The target is a RelE/ParE family toxin from an alphaproteobacterial type II toxin-antitoxin system: MPSDREPGYFLSRAAERDLDLIWDYTSQQWGISQADTYLRRIHAALARLPDFPGAGHAVDEIRQGYRVLPIEARCAFYRTMKDGIEVVRILHGRMAARGKFAVAKQGE

The starting binder is a nanobody: EVQLLESGGGLVQPGGSLRLSCAASGFHVRYYAMSWVRQAPGKGPEWVSGIAPFEDITYYARSVKGRFTISRDNSKNTLYLQMNSLRAEDTAVYYCARHLYVNRISSDLSLLEYRGQGTLVTVSS

This is the structural model for those sequences.
């Protein structure tokens, strides 16, 4: 039986869209098998965050309470919540560099 | 937006089989923990089966293990429940559901974020 008591992670609407774009691009460039492998690696890294919420670097200068975790060629922006971790964005490392991202209001 | 549409329910005799489908839109079923939940007439909802994101690791309630099989087809963005050896106590409205946590399957139904309208399965002579 799955564990009913372990916290997990959430995806914001924007992060869900980020994953869709990553899947579409990766599968087009390298095929479905490579896209599966890559997204599993992203998922495995994110799945550890509820146990280690401080693993990423704090980026309070960009947005108070946010942290960034590098994953492969991506950066996951996340925050700690009462019930787990919310992944807010998953961006290419170049786009995430120096905090040049924004949380889109239409993804509220 | 997120939508889940169940189908495949109907009237079937004891010992028979049905296959339920859940067409998802607005997200990829590959990314999320997904479950089937049922609600029999006059009873509370009951978790039936779940499937992990990205992998084909599956989980079953004791009452259905060995008789039901959950699966998904990522290319059709569809979740399935194959129900064999049906019994009268399997009569219920069946719902597919997306979990709140991406990486956790829970029998705590308050942790389900979305569910469809359901499809009725009636097992009767």

The site includes the target's N-terminal loop (Met1 to Pro7), the strand that follows (Gly8 to Leu11), and a helical surface bearing Glu16, Asp20, Trp23, Asp36, Leu39, Arg40 and His43. The binder's CDR1 and CDR2 face the helices, while CDR3 follows the strand and loop. All structures and effects on binding are a model's plausible predictions, not measurements.

Numbering is sequential along each chain rather than by an antibody scheme, and residues below are the binder's unless assigned to the target. Each step is compared with the parent sequence, the best design so far, which changes only where stated.

Q: Briefly, what do Val102→Arg and Ser107→His do to binding?

A: They impair predicted binding severely. In the parent, Val102 pairs its backbone with target Tyr9 and rests against target Leu11, while Ser107 hydrogen-bonds to target Asp4. The variant cannot be placed reliably. A long, charged arginine may fit poorly against the strand, though either substitution could be responsible.

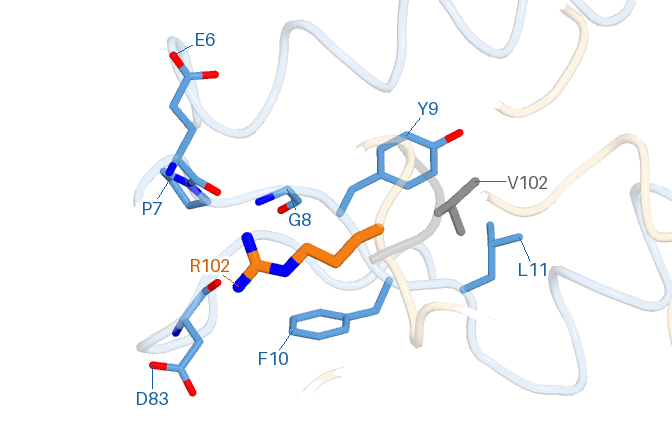
Val102→Arg overlaid on the parent's pose near target Tyr9 and Leu11, with the old side chain gray, the new one orange and target residues blue. These views use one predicted model apiece and draw its polar contacts as dashes; the text follows the consensus of the predictions, so the two can differ.

Q: How would Tyr31→Ile, Arg104→Asn and Ile105→Met change engagement with the target?

A: Modelled engagement stays about the same. Position 31 trades target Leu39 for target Leu19 and Asp20. Asn104 hydrogen-bonds to the target backbone at Glu6 instead of Pro7, and Met105 only grazes target Pro2, where isoleucine packed. The new contacts may offset those lost.

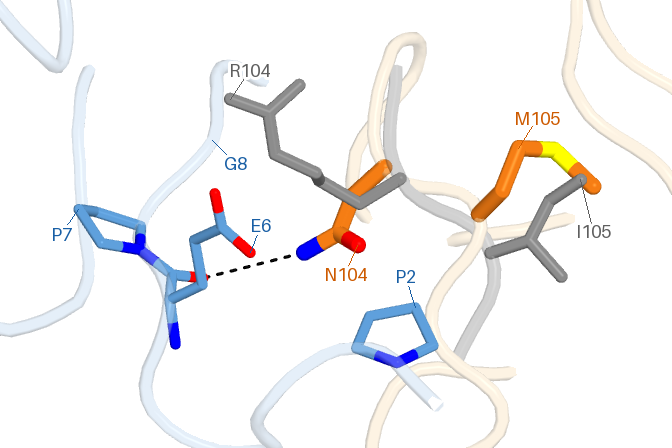
Arg104→Asn and Ile105→Met beside target Pro2, Glu6, Pro7 and Gly8.

Q: Is the variant with Asn103→Phe and Ser106→Tyr worse at binding than the parent sequence?

A: Yes, it is predicted to be worse, and its position is uncertain. Asn103 hydrogen-bonds to the backbone of target Tyr9, which a phenylalanine side chain cannot do. Ser106 only brushes the target's loop, but added bulk there could also contribute.

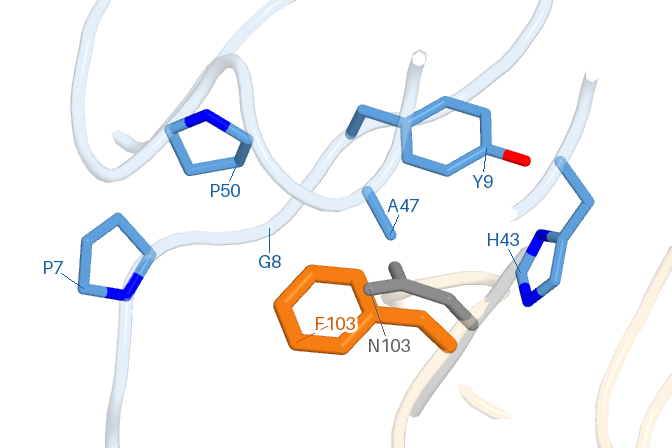
Asn103→Phe near target Tyr9, His43 and Ala47.

Q: In short, how does Phe54→Gln affect binding?

A: It has little predicted effect. Phe54 lies against target Leu39, Arg40 and His43, whereas glutamine barely reaches that histidine. Arg30 and Tyr31 gain contacts with target Asp36, and Tyr31 with target His43, so CDR1 may compensate.

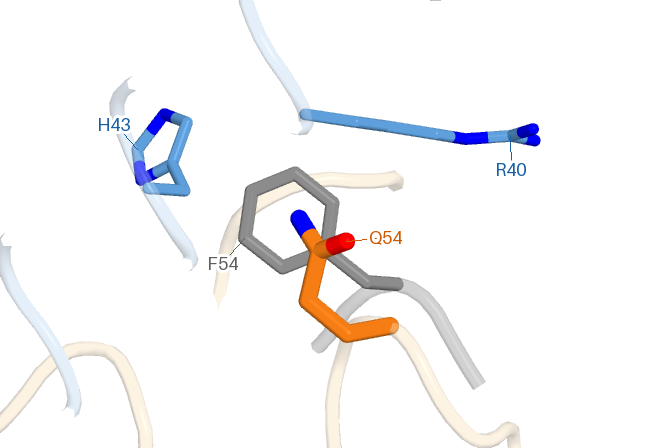
Phe54→Gln near target Arg40 and His43, with the parent overlaid on the variant's pose.

Q: How would Tyr101→Trp and Val102→Phe alter engagement?

A: They weaken it in the model, leaving no dependable arrangement. Tyr101 covers target Gly8 and Phe10 and hydrogen-bonds to the backbone of target Asp83. Losing its hydroxyl, or crowding the strand with two larger side chains, could explain the result.

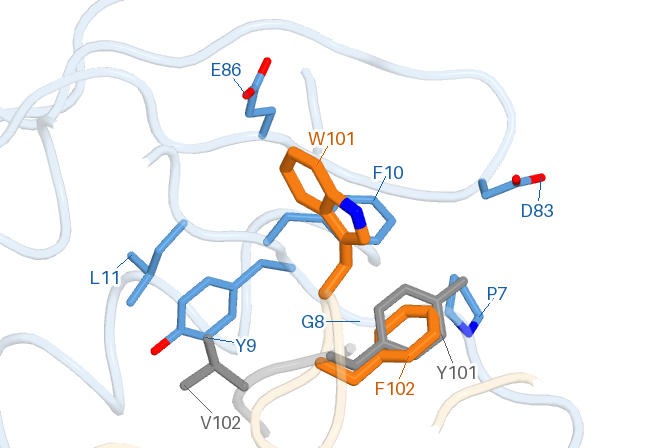
Tyr101→Trp and Val102→Phe overlaid on the parent's pose near target Gly8 to Leu11 and Asp83.

Q: Does the variant with His28→Asn, Arg30→Trp and Ile105→Asp bind worse than the parent sequence?

A: No, it is predicted to bind better, and it becomes the parent sequence. Trp30 gives up arginine's salt bridge to target Asp36 but spreads across target Trp23, Asp36 and Leu39. Position 28 loses its hydrogen bond to target Asp20, which Tyr31 now bonds instead. Asp105 scarcely meets target Pro2, and Arg98 loses its salt bridge to target Glu16. The rearranged CDR1 plausibly outweighs these losses, though no substitution is tested alone.

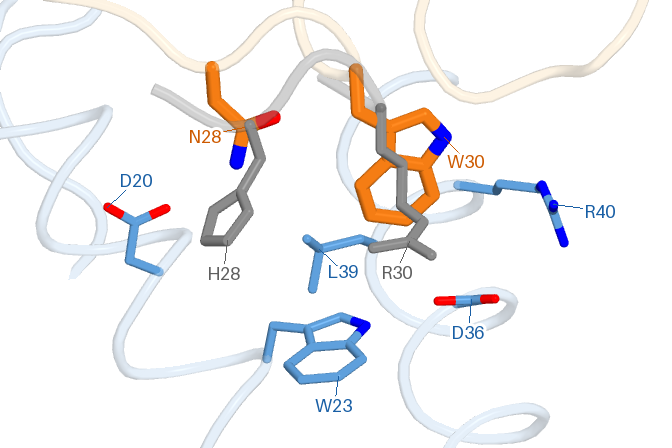
Arg30→Trp and His28→Asn beside target Asp20, Trp23, Asp36 and Leu39.

Q: Briefly, what does Val102→Ala do to binding?

A: Predicted binding hardly changes. Alanine loses contact with target Leu11 but keeps the backbone hydrogen bond and packing with target Tyr9. This suggests that the backbone pairing matters more than valine's branches.

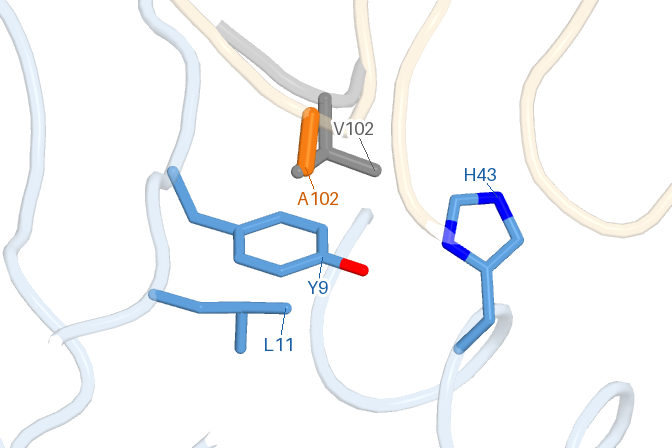
Val102→Ala with target Tyr9, Leu11 and His43.

Q: How would Asn103→Tyr and Arg104→Phe change the binder's hold on the target?

A: They weaken the predicted hold. Asn103 hydrogen-bonds to the target backbone at Tyr9 and Ala47, and Arg104 does so at target Glu6. Tyr103 merely skims target Gly8, and Phe104 finds no lasting partner. Exposed backbone here seems better served by flexible hydrogen-bond donors than by rings.

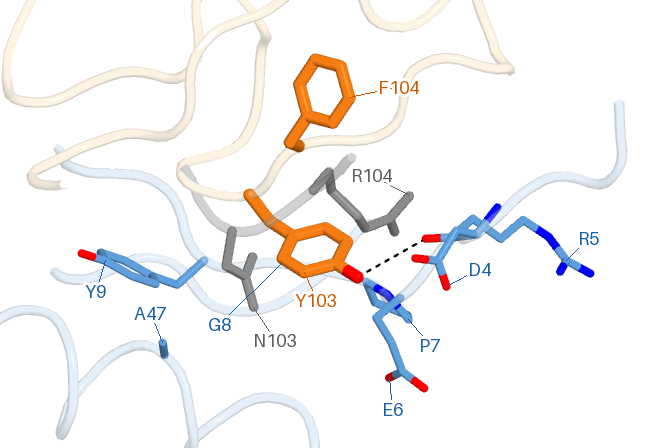
Asn103→Tyr and Arg104→Phe near target Glu6 to Tyr9 and Ala47.

Q: Is binding worse with Tyr31→Val, Phe54→Leu and Arg104→Tyr?

A: Yes, far worse by prediction, with no trustworthy complex. Valine cannot reproduce Tyr31's hydrogen bonds to target Asp20, while the other substitutions alter contacts with the target's helices and loop. All three positions tolerated a change earlier, but that was before Tyr31 took on this role.

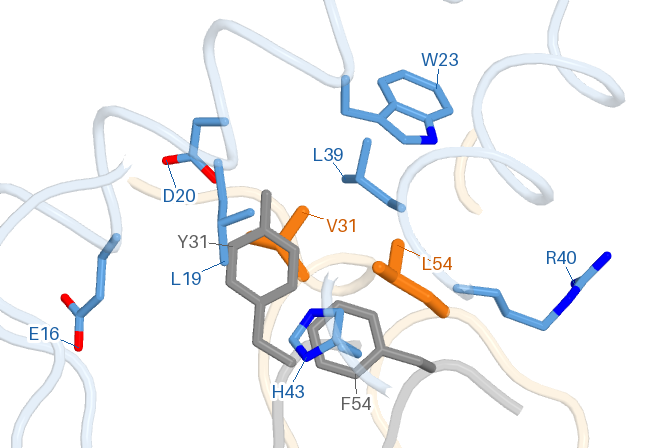
Tyr31→Val and Phe54→Leu near target Asp20, Leu39 and His43.

Q: How does Val102→Thr affect binding?

A: Essentially no effect is predicted. Threonine resembles valine in shape but is more polar. Like alanine, it lets go of target Leu11 while preserving the backbone pairing with target Tyr9.

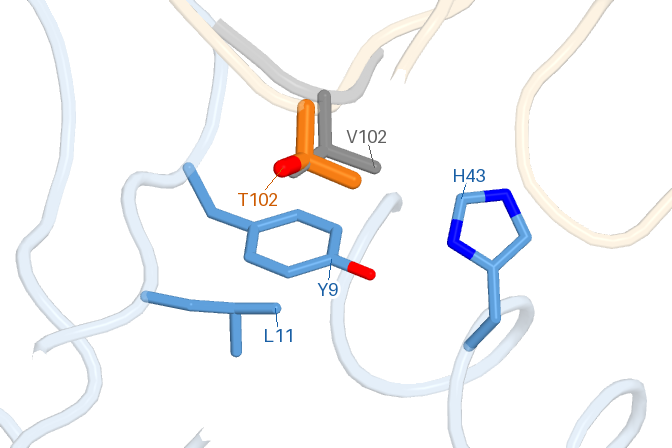
Val102→Thr with target Tyr9, Leu11 and His43.

Q: How would Tyr31→Leu, Leu100→Lys and Asp105→Pro change engagement?

A: Computed engagement weakens greatly. Leu31 meets target Trp23 and Leu39 but lacks tyrosine's bonds to target Asp20. Positions 100 and 105 lose their light contacts, Val102 loses its backbone bond to target Tyr9, and Glu113 approaches the like-charged target Glu16. Both CDR1 and CDR3 appear disturbed.

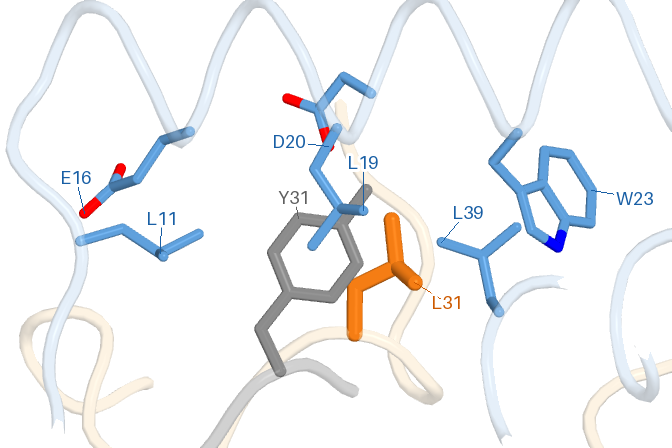
Tyr31→Leu among target Leu19, Asp20, Trp23 and Leu39.

Q: Is the Asp108→Ile variant a poorer binder than the parent sequence?

A: Yes, it is predicted to be much poorer, and it has no convincing placement. Asp108 makes no consistent target contact, so the contacts do not explain this. It may help maintain the shape of CDR3.

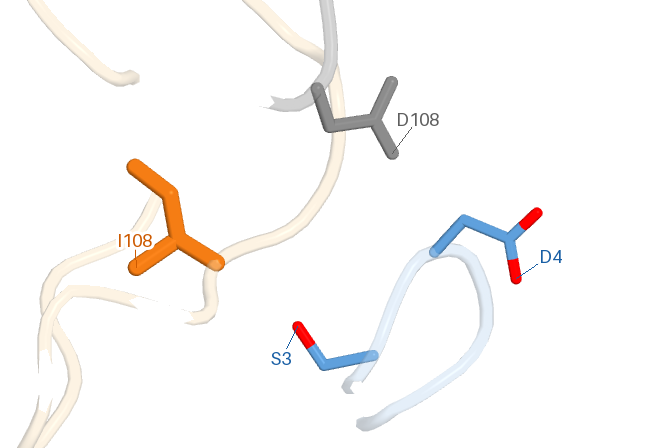
Asp108→Ile overlaid on the parent's pose near target Ser3 and Asp4.

Q: Briefly, what do Phe54→Asn and Glu55→Asp mean for binding?

A: They sharply impair predicted binding, and the pose becomes uncertain. The ring against target Leu39 and His43 disappears, and the acid paired with target Arg40 is shortened. Since glutamine was tolerated at position 54 in the earlier parent, losing the ring may not be the whole cause.

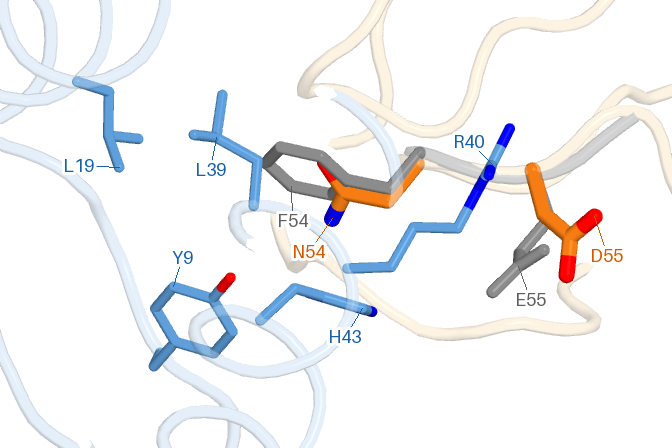
Phe54→Asn and Glu55→Asp overlaid on the parent's pose near target Leu39, Arg40 and His43.

Q: How would Phe54→Leu, Asn103→Leu and Arg104→Lys affect engagement?

A: It is expected to be far weaker, with no reliable structure to inspect. Leu54 stays hydrophobic and Lys104 stays positive, but Leu103 lacks the amide that bonds to the target backbone. That makes it a reasonable suspect, although its effect is not isolated.

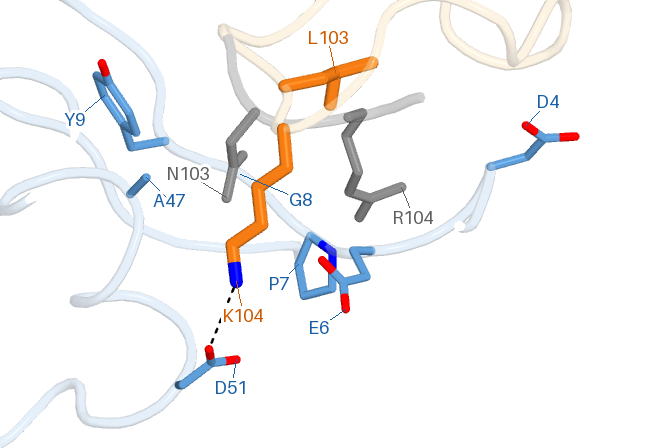
Arg104→Lys and Asn103→Leu near target Glu6, Tyr9 and Ala47.

Q: Is the variant with Trp30→Lys, Asp105→Phe and Leu111→His worse at binding?

A: Yes, far worse in the model, which cannot settle on a complex. Positions 105 and 111 have little or no target contact in the parent. The clearest loss is therefore Trp30's broad face against target Trp23, Asp36 and Leu39, though CDR3 could also change shape.

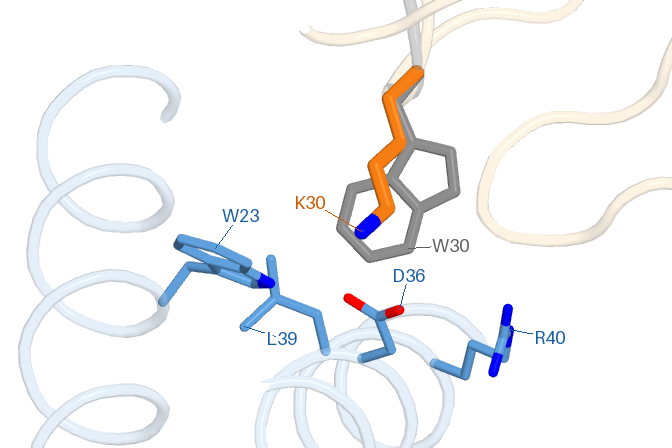
Trp30→Lys overlaid on the parent's pose near target Trp23, Asp36, Leu39 and Arg40.

Q: In short, what does Glu55→Arg do to binding?

A: It badly impairs predicted binding and leaves the binder's placement unresolved. Glu55 forms a salt bridge with target Arg40, so reversing its charge probably turns attraction into repulsion.

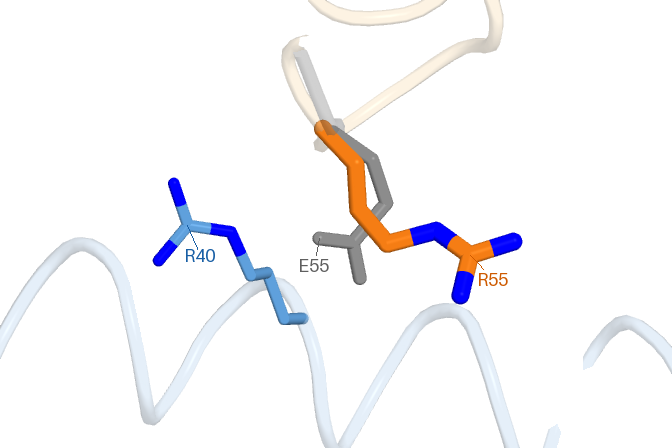
Glu55→Arg overlaid on the parent's pose beside target Arg40.

Q: How would Asp105→Val and Leu111→Met change engagement?

A: They strengthen predicted engagement, and both enter the parent sequence. Val105 loses aspartate's faint contacts, while Met111 just reaches target Arg5 and Glu6. The benefit may be indirect: Leu100 settles against target Phe10, and Tyr101 gains packing on target Pro7 and a bond to the backbone of target Asp83. Asn103 meanwhile loses its bond to target Ala47.

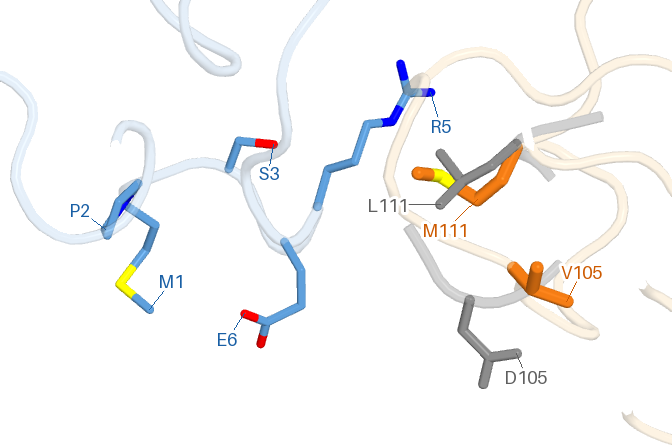
Asp105→Val and Leu111→Met near target Met1, Pro2, Arg5 and Glu6.

Q: Does Val102→Ala bind worse than this parent sequence?

A: No, it is predicted to bind better, and it is kept. Alanine gives up valine's contact with target Phe10 but retains the pairing with target Tyr9 and, this time, touches target Leu11. Tyr32 also gains contact with that leucine, although Trp30 leaves target Trp23 and Glu55 loses its salt bridge. The same substitution was neutral earlier, so its value appears to depend on the surrounding loop.

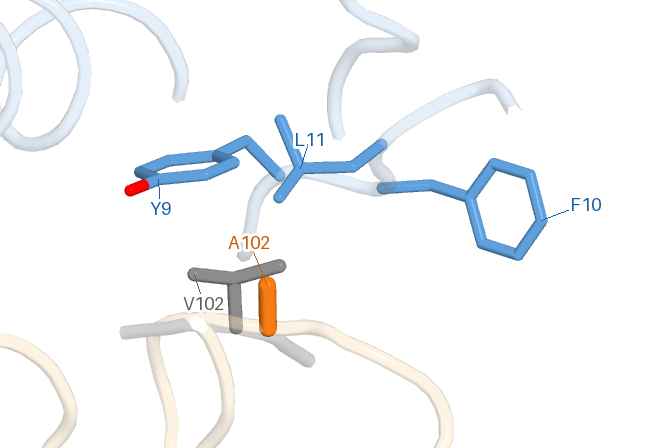
Val102→Ala beside target Tyr9, Phe10 and Leu11.

The best design overall carries His28→Asn, Arg30→Trp, Val102→Ala, Ile105→Val and Leu111→Met. Its interface is modelled with confidence, and it is predicted to bind far better than the start: EVQLLESGGGLVQPGGSLRLSCAASGFNVWYYAMSWVRQAPGKGPEWVSGIAPFEDITYYARSVKGRFTISRDNSKNTLYLQMNSLRAEDTAVYYCARHLYANRVSSDLSMLEYRGQGTLVTVSS

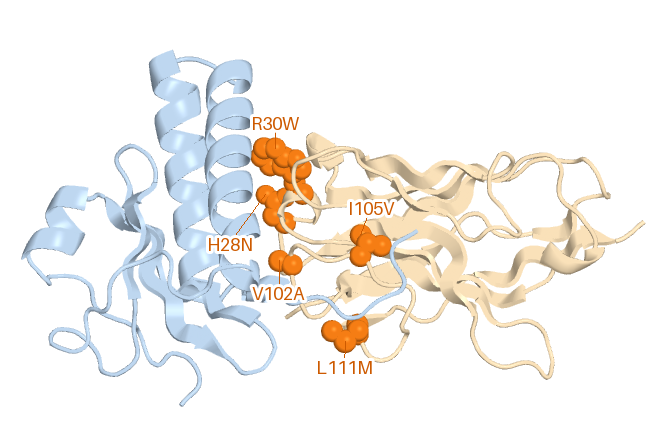
The whole final complex, with the target pale blue, the binder pale orange and side chains that differ from the start as orange spheres.

Along the target's strand, the predictions favor a small residue at binder position 102, with its backbone paired to target Tyr9. Beside it, Leu100 and Tyr101 cover target Phe10, while Asn103 and a polar donor at 104 bond to the target backbone. On the helices, they favor Trp30 and Phe54 around target Leu39, Tyr31 bonded to target Asp20, Tyr32 bonded to target Glu16, and glutamate at 55 beside target Arg40.

The predictions argue most directly against arginine at binder position 55 and isoleucine in place of Asp108. Less certainly, because those substitutions come in groups, they disfavor bulk at 102, hydrophobic or aromatic side chains at 103 and 104, and removing the rings at 30 and 31 once both are in place.